The target is the DUF6950 domain-containing protein from Salipiger marinus.

Target sequence: MSPAEVLRVADVIFSAPPPRGWLDCALAVDQVLRALTGRSALGDLAGAYATPAQARRLIRRGGGAVLFRAGVMRAGMVPCGPVPGAVGFTPEGRWGFAVAICAGPGVWLVPVHRGFAVRPDMDSCWRFAEWA

Starting minibinder sequence: DDIFDELFKLLQRMMFKLAKSGEEEFVFEDPDEPFDEDSFEDAMKMFKKFFRKFKKNRGNDEFTEDDKKLMKAMMKFFMFLLRFMEQ

This is the structural model for those sequences.
């Protein structure tokens, strides 16, 4: 899995209309992960809310970090350094948290409404062992 | 092809500089800008201009307005290569 492959897939998915009619970054990142690996990990987090208001309340309670960790552990992901195809979480960012897909060291892609933001790091980093 | 690797390496260096300056992220947002040969040529010109400046300022730790312009131009050029040319 290469940086170019991650960027190409992320560009397609993060530029598409949001499937819920509003941007769900966990769902968007999980879609990229599924396109890259055939496996899903972030369904628990994305499934914990149905509206932006519910998502904001979950974030304010700190529940996003718990559900992210539960999801990646249930999916059998392992902690790793930043490699292409890894996923990450941080309780910071422009929304009070961010979920991202890694294109390589120092390059984390976070979905935004009309594209993506690039972050240098995340608080956690997880991958499927067979894909990195 | 080595051009993707070199552009990605440049992006990594710029992200390291961004992190050292205390910036959290760079938002790349260009959904409504028309894409044609003129916009590609402009992106190439801007990339060349600001990459030259970036090389001259290698010792500078600040993430400057010129660095933001380079990053924007580089990402437009990179996305062009990913969307419209062979990878």
């Amino acid at each position: 899995m290469s940086p170019a492959e991650v960027l190409r897939v992320a560009d397609v998915i993060f530029s598409a209309p949001p499937p819920r009619g509003w941007l769900d970054c966990a769902l968007a990142v999980d879609q990229v992960l599924r396109a890259l690996t055939g496996r899903s990990a972030l369904g628990d987090l994305a499934g914990a809310y149905a509206t932006p208001a519910q998502a904001r309340r979950l974030i304010r309670r700190g529940g996003g970090a718990v559900l992210f960790r539960a999801g990646v552990m249930r999916a059998g992901m392992v902690p790793c350094g930043p490699v292409p195809g890894a996923v990450g979480f941080t309780p910071e960012g422009r929304w009070g948290f961010a979920v991202a897909i890694c294109a390589g060291p120092g390059v984390w892609l976070v979905p935004v409404h009309r594209g993506f933001a690039v972050r240098p790091d995340m608080d956690s980093c997880w991958r499927f062992a067979e894909w990195a | 092809d080595d051009i993707f690797d070199e552009l990605f390496k440049l992006l990594q260096r710029m992200m390291f500089k961004l992190a050292k300056s205390g910036e959290e992220e760079f938002v790349f947002e260009d959904p409504d800008e028309p894409f044609d040969e003129d916009s590609f040529e402009d992106a190439m010109k801007m990339f060349k201009k600001f990459f030259r400046k970036f090389k001259k300022n290698r010792g500078n730790d600040e993430f400057t307005e010129d660095d933001k312009k380079l990053m924007k131009a580089m990402m437009k050029f990179f996305m062009f290569l990913l969307r419209f040319m062979e990878q």

All structures and binding effects described here are predicted by a model, and none is measured at the bench.

The first round changes the binder's glutamate 24 to alanine, at a loop position close to another negative charge, the target's Glu92. Computed binding goes down, so the starting design remains the template, the best design so far on which each substitution is made. Ala24 only grazes target Arg119 and Pro120, while binder Glu29 gains contact with target Val112. Removing a repulsion might be expected to help, and these contacts do not explain the decline.

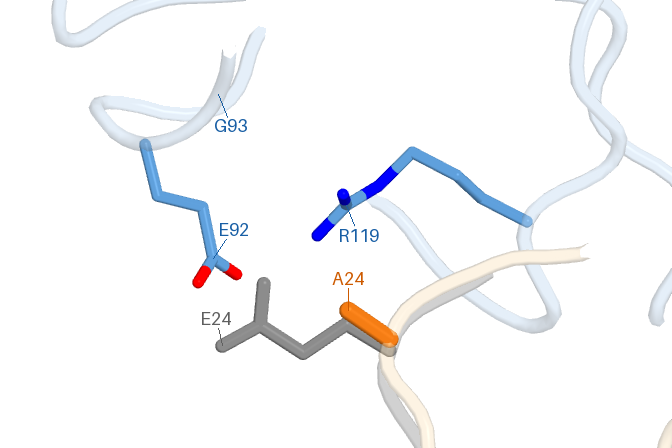
Glutamate 24 to alanine near target Glu92 and Arg119, with the old side chain gray, the new one orange and target residues blue. Each close-up shows one of several predicted models, with close polar atoms joined by dashes; a bond that most other predictions lack is treated as absent in the text.

Round two changes the neighboring glutamate 25 to tyrosine. The glutamate forms salt bridges with target Arg94 and Arg119 and rests against Ala117. The variant ranks far worse. Tyr25 still lies against Arg119, but both salt bridges are gone, suggesting that a neutral ring cannot replace a negative charge beside these arginines.

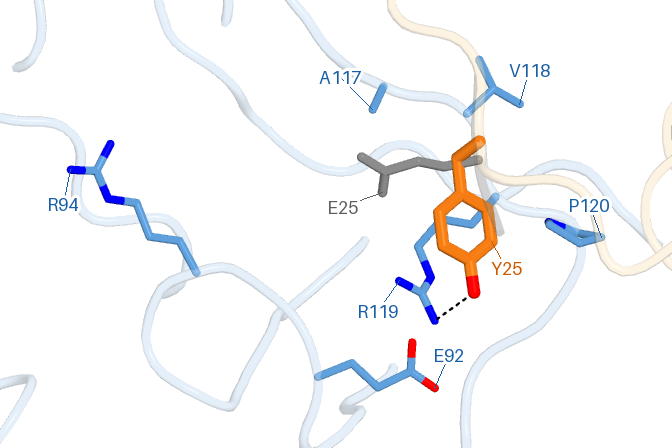
Glutamate 25 to tyrosine, with target Arg94, Ala117 and Arg119.

In the binder's first helix, round three takes phenylalanine 8 to valine. The ring nestles among target Pro3, Leu7, Ala103, Gly104 and Val107. Computed binding falls sharply. The variant cannot be placed on the target with confidence, so its contacts are unknown, but valine is probably too short to fill this largely nonpolar pocket.

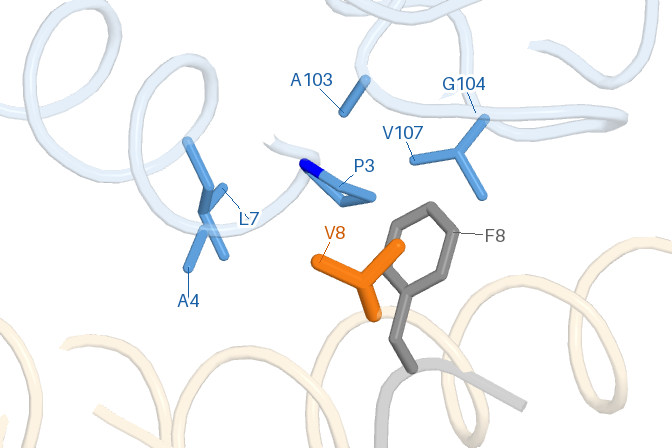
Phenylalanine 8 to valine, among target Pro3, Leu7, Ala103 and Val107.

Round four changes arginine 83 to tyrosine in the binder's third helix, where the arginine pairs with target Asp11. The result is inferior by the score. Tyr83 finds no lasting partner on the target, and the missing salt bridge is the likely cost.

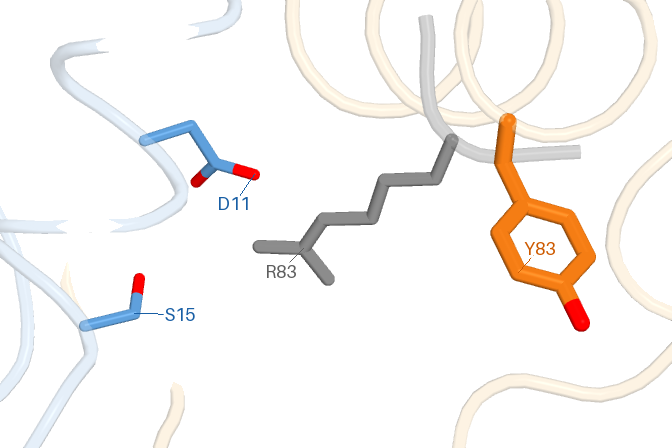
Arginine 83 to tyrosine, with target Asp11 and Ser15.

Next comes proline 31 to aspartate, at a binder loop position that only brushes target Arg114. This design underperforms in silico. Despite its complementary charge, Asp31 makes no persistent target contact, and binder Glu25 loses its salt bridge to target Arg94. Proline's rigidity may help hold the loop in a useful shape.

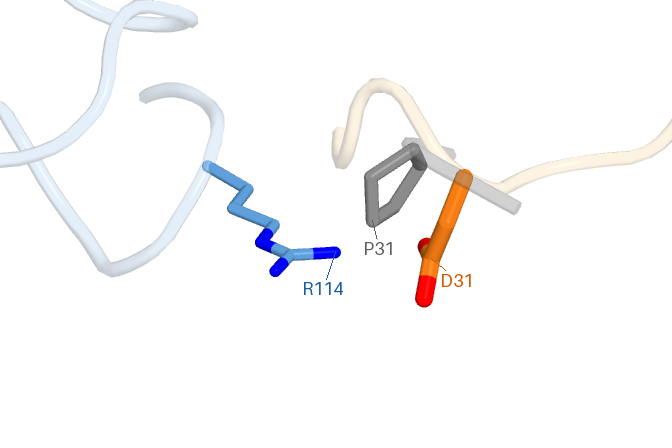
Proline 31 to aspartate, with target Arg114.

Round six changes phenylalanine 8 to tyrosine, adding a hydroxyl to the binder ring that sits between target Pro3, Leu7 and Val107. It ranks far below the template. No reliable bound arrangement emerges, though a plausible reading is that the pocket accommodates the extra polar group poorly.

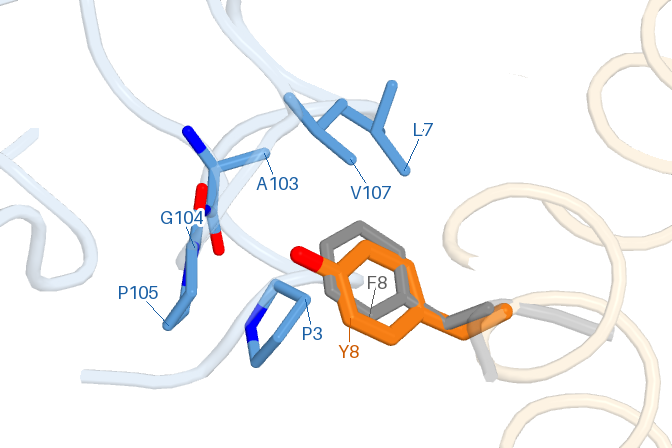
Phenylalanine 8 to tyrosine, among target Pro3, Leu7, Ala103 and Val107.

Round seven makes the same exchange on the binder's strand, phenylalanine 28 to tyrosine. The original residue leans on target Phe116 and shares a backbone hydrogen bond with it. Computed binding is essentially unchanged, and the template stays. Tyr28 keeps both interactions, and a salt bridge appears between binder Glu86 and target Arg8. This site seems to have room for a hydroxyl without rewarding it.

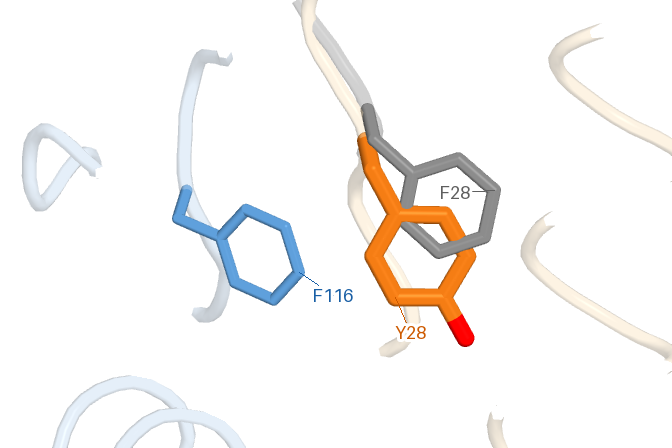
Phenylalanine 28 to tyrosine, beside target Phe116.

Round eight takes methionine 15 to threonine in the binder's first helix, where methionine reaches across to target Val118, Arg119 and Pro120. The variant ranks worse. Thr15 instead hydrogen bonds to the backbone of target Gly106, and binder Leu18 loses its contact with Pro120. The new polar bond apparently does not repay the loss of a long nonpolar side chain.

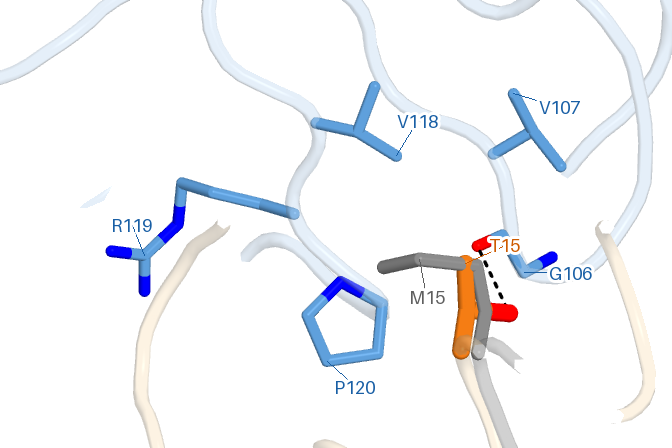
Methionine 15 to threonine, with target Gly106, Val118, Arg119 and Pro120.

In round nine the substitution is arginine 83 to glycine, again at the binder's partner for target Asp11. Computed binding drops. Gly83 has no stable contact, and binder Glu25 parts from target Arg94, although binder Glu86 pairs with target Arg8. Glycine may loosen the helix, but the lost bridge to Asp11 is the simpler explanation, since it also fits the tyrosine result.

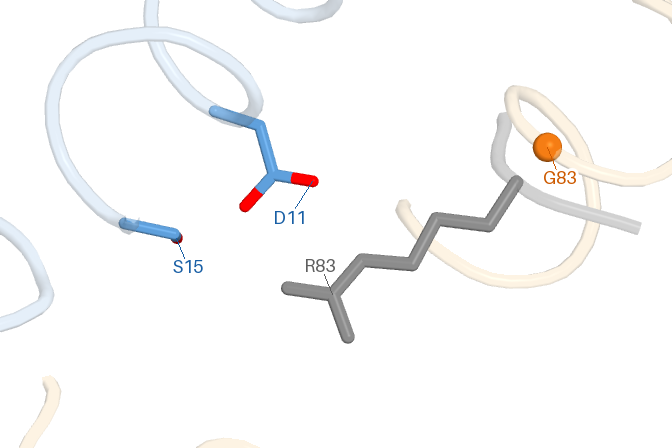
Arginine 83 to glycine, with target Asp11 and Ser15.

Round ten changes aspartate 30 to proline in the loop after the binder's strand, where the aspartate hardly meets target Arg114. This variant outperforms the starting design in silico and becomes the template. Pro30 settles against target Arg114 and Gly115, its backbone hydrogen bonds to Arg114, and binder Glu86 bridges to target Arg8. The gain probably comes from seating the loop more closely on the target.

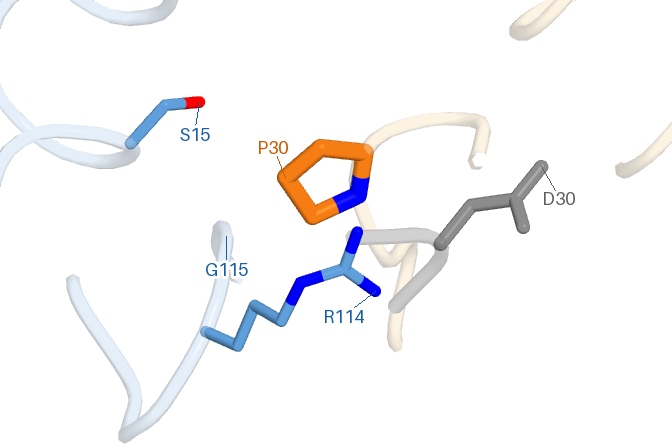
Aspartate 30 to proline, with target Ser15, Arg114 and Gly115.

With Pro30 carried forward, round eleven changes the binder's phenylalanine 26 to isoleucine. This strand residue bonds to target Val118, backbone to backbone. The two designs rank about level, so the template is kept. Ile26 preserves the hydrogen bond, while binder Phe28 gains contact with Val118 and binder Pro30 with target Ser15. Position 26 appears to work mainly through its backbone, and isoleucine is well suited to strands.

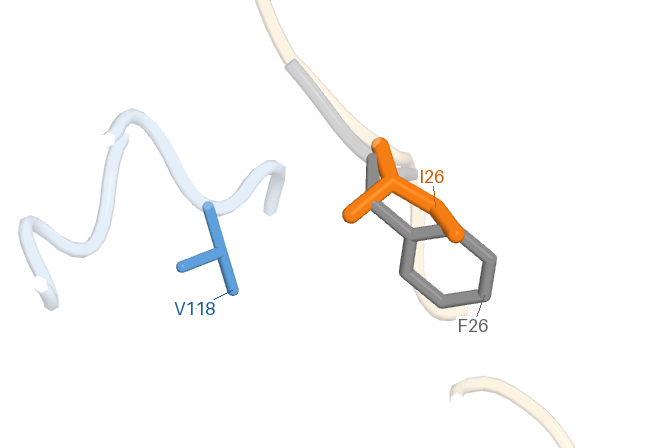
Phenylalanine 26 to isoleucine, beside target Val118.

Round twelve takes the binder's proline 30 to valine, replacing the ring that rests on target Arg114 and Gly115. Computed binding holds steady, and proline is retained. Val30 still lies against Arg114 and makes a backbone hydrogen bond with it. The earlier gain may therefore owe more to these shared contacts, or to removing aspartate, than to proline's rigidity.

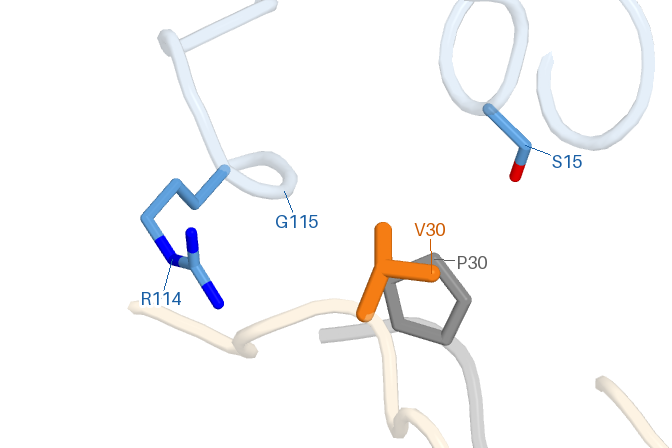
Proline 30 to valine, with target Ser15, Arg114 and Gly115.

Near the end of the binder's third helix, round thirteen changes glutamate 86 to alanine. The glutamate lies along target Arg8 and pairs with its charge. By the score, the variant is about equal to the template, which stays. Ala86 scarcely reaches Arg8, and binder Pro30 picks up target Ser15. This salt bridge seems to contribute little, perhaps because water competes for both charges.

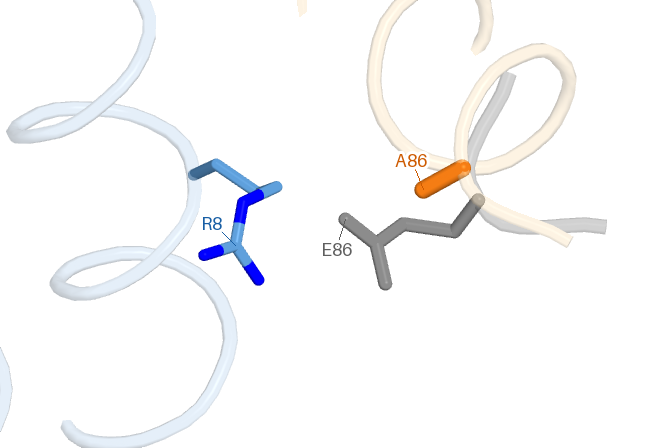
Glutamate 86 to alanine, beside target Arg8.

Round fourteen repeats phenylalanine 8 to tyrosine, now on the Pro30 template, in the pocket of target Pro3, Leu7, Ala103, Gly104 and Val107. It is far inferior by the score. Tyr8 occupies the pocket and hydrogen bonds to the backbones of Ala103 and Gly104. However, binder Pro30 loses contact with target Gly115, binder Met79 leaves target Asp11, and binder Glu86 gives up its salt bridge. Fitting the hydroxyl may shift the whole binder, at a cost the new bonds cannot cover.

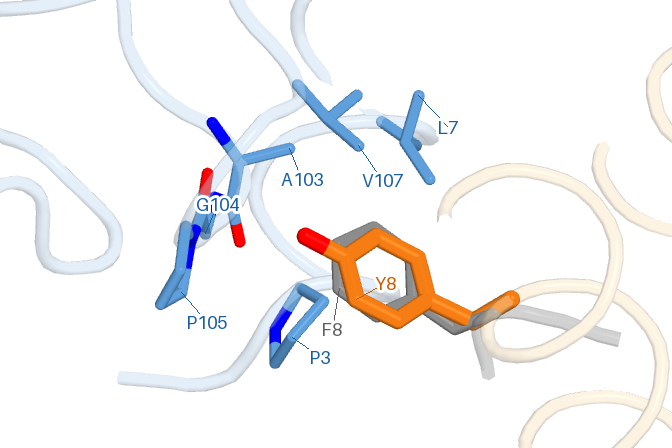
Phenylalanine 8 to tyrosine, with target Leu7, Ala103, Gly104 and Val107.

Round fifteen changes methionine 75 to valine in the binder's third helix, where methionine presses against target Phe116. The design underperforms the template in silico. Val75 has no consistent contact with the target, most likely because its short, branched side chain cannot reach the ring.

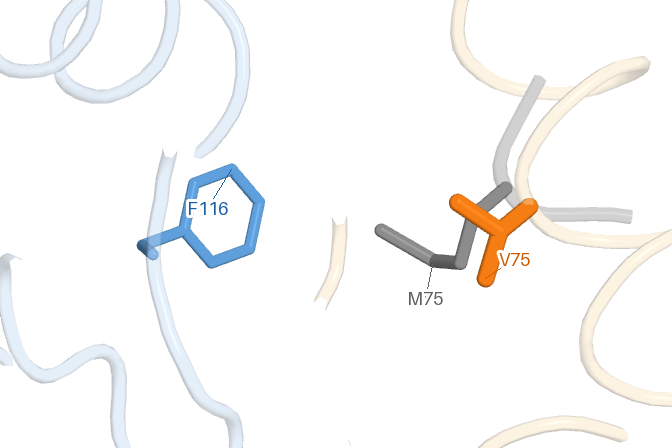
Methionine 75 to valine, with target Phe116.

Round sixteen takes the binder's phenylalanine 8 to glutamine, exchanging the ring that touches target Pro3, Leu7 and Val107 for a flexible amide. Computed binding goes down steeply, and the binder's placement is uncertain. Taken with valine and tyrosine, this suggests that the pocket needs a side chain that is both large and fully nonpolar.

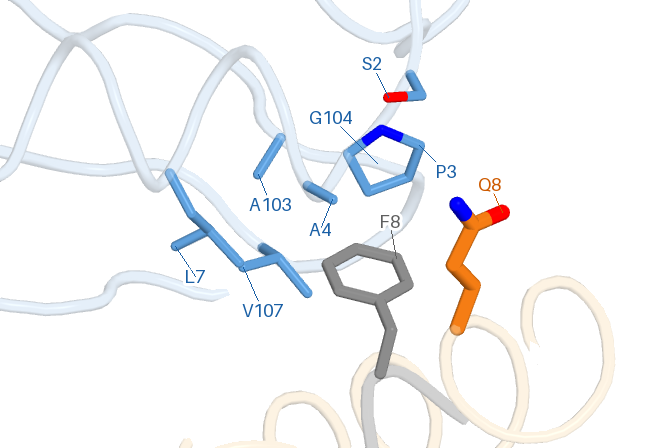
Phenylalanine 8 to glutamine, among target Pro3, Leu7, Ala103 and Val107.

Round seventeen changes glutamate 86 to aspartate, shortening the binder's partner for target Arg8 while keeping its charge. The ranking hardly moves, and the template is unchanged. Asp86 only skims Arg8, while binder Pro30 gains contact with target Ser15. As with alanine, the salt bridge looks dispensable.

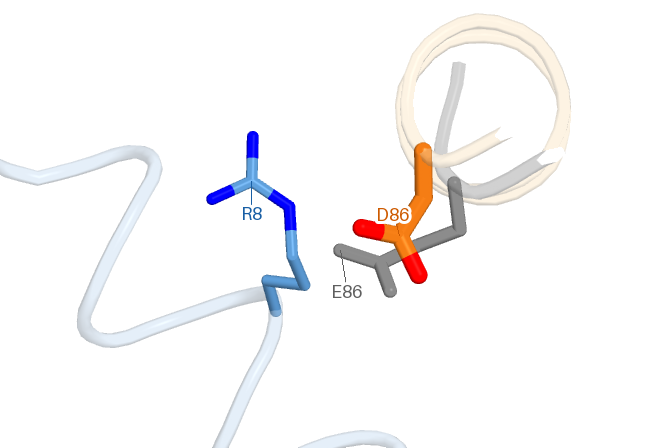
Glutamate 86 to aspartate, beside target Arg8.

Round eighteen changes phenylalanine 4 to leucine in the binder's first helix, where the ring rests on target Ala4. Computed binding goes up, and this variant becomes the template. Leu4 makes only glancing contact with Ala4, and binder Pro30 now meets target Ser15. That contact also appears in rounds with no gain, so the contacts do not explain the result. Possibly the smaller side chain lets the helix sit more comfortably.

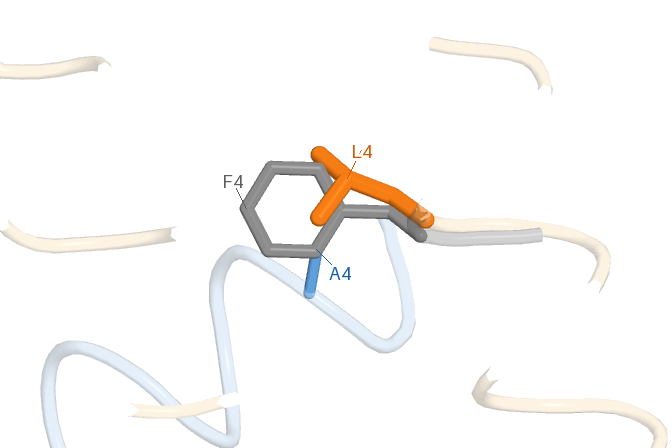
Phenylalanine 4 to leucine, beside target Ala4.

The best design overall carries aspartate 30 to proline and phenylalanine 4 to leucine, and it ranks far better than the start, with a confidently predicted interface.

Final sequence: DDILDELFKLLQRMMFKLAKSGEEEFVFEPPDEPFDEDSFEDAMKMFKKFFRKFKKNRGNDEFTEDDKKLMKAMMKFFMFLLRFMEQ

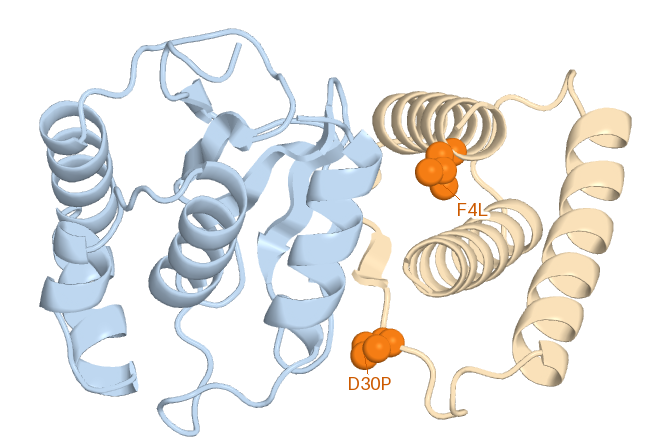
The whole final complex, with the target pale blue, the binder pale orange and the side chains that differ from the start as orange spheres.

Against this target, the predictions favor phenylalanine at binder position 8, filling the pocket around target Leu7 and Val107, and every smaller or more polar replacement tried there is heavily penalized. They also favor long nonpolar side chains at binder positions 15 and 75, where methionines reach target Pro120 and Phe116 respectively. Two charges appear worth keeping: binder Glu25 facing target Arg119, and binder Arg83 facing target Asp11.

Along the binder's strand, positions 26 and 28 tolerate the substitutions tried, which preserve backbone pairing with target Val118 and Phe116, and binder position 86 is similarly forgiving. In the binder's loop, the predictions prefer proline or valine at 30, seated against target Arg114, and proline over aspartate at 31. They also prefer leucine to phenylalanine at binder position 4 and glutamate to alanine at 24, for reasons that remain unclear. Above all, they argue against shrinking the nonpolar anchors, neutralizing binder positions 25 or 83, or trading a close nonpolar fit for a new hydrogen bond.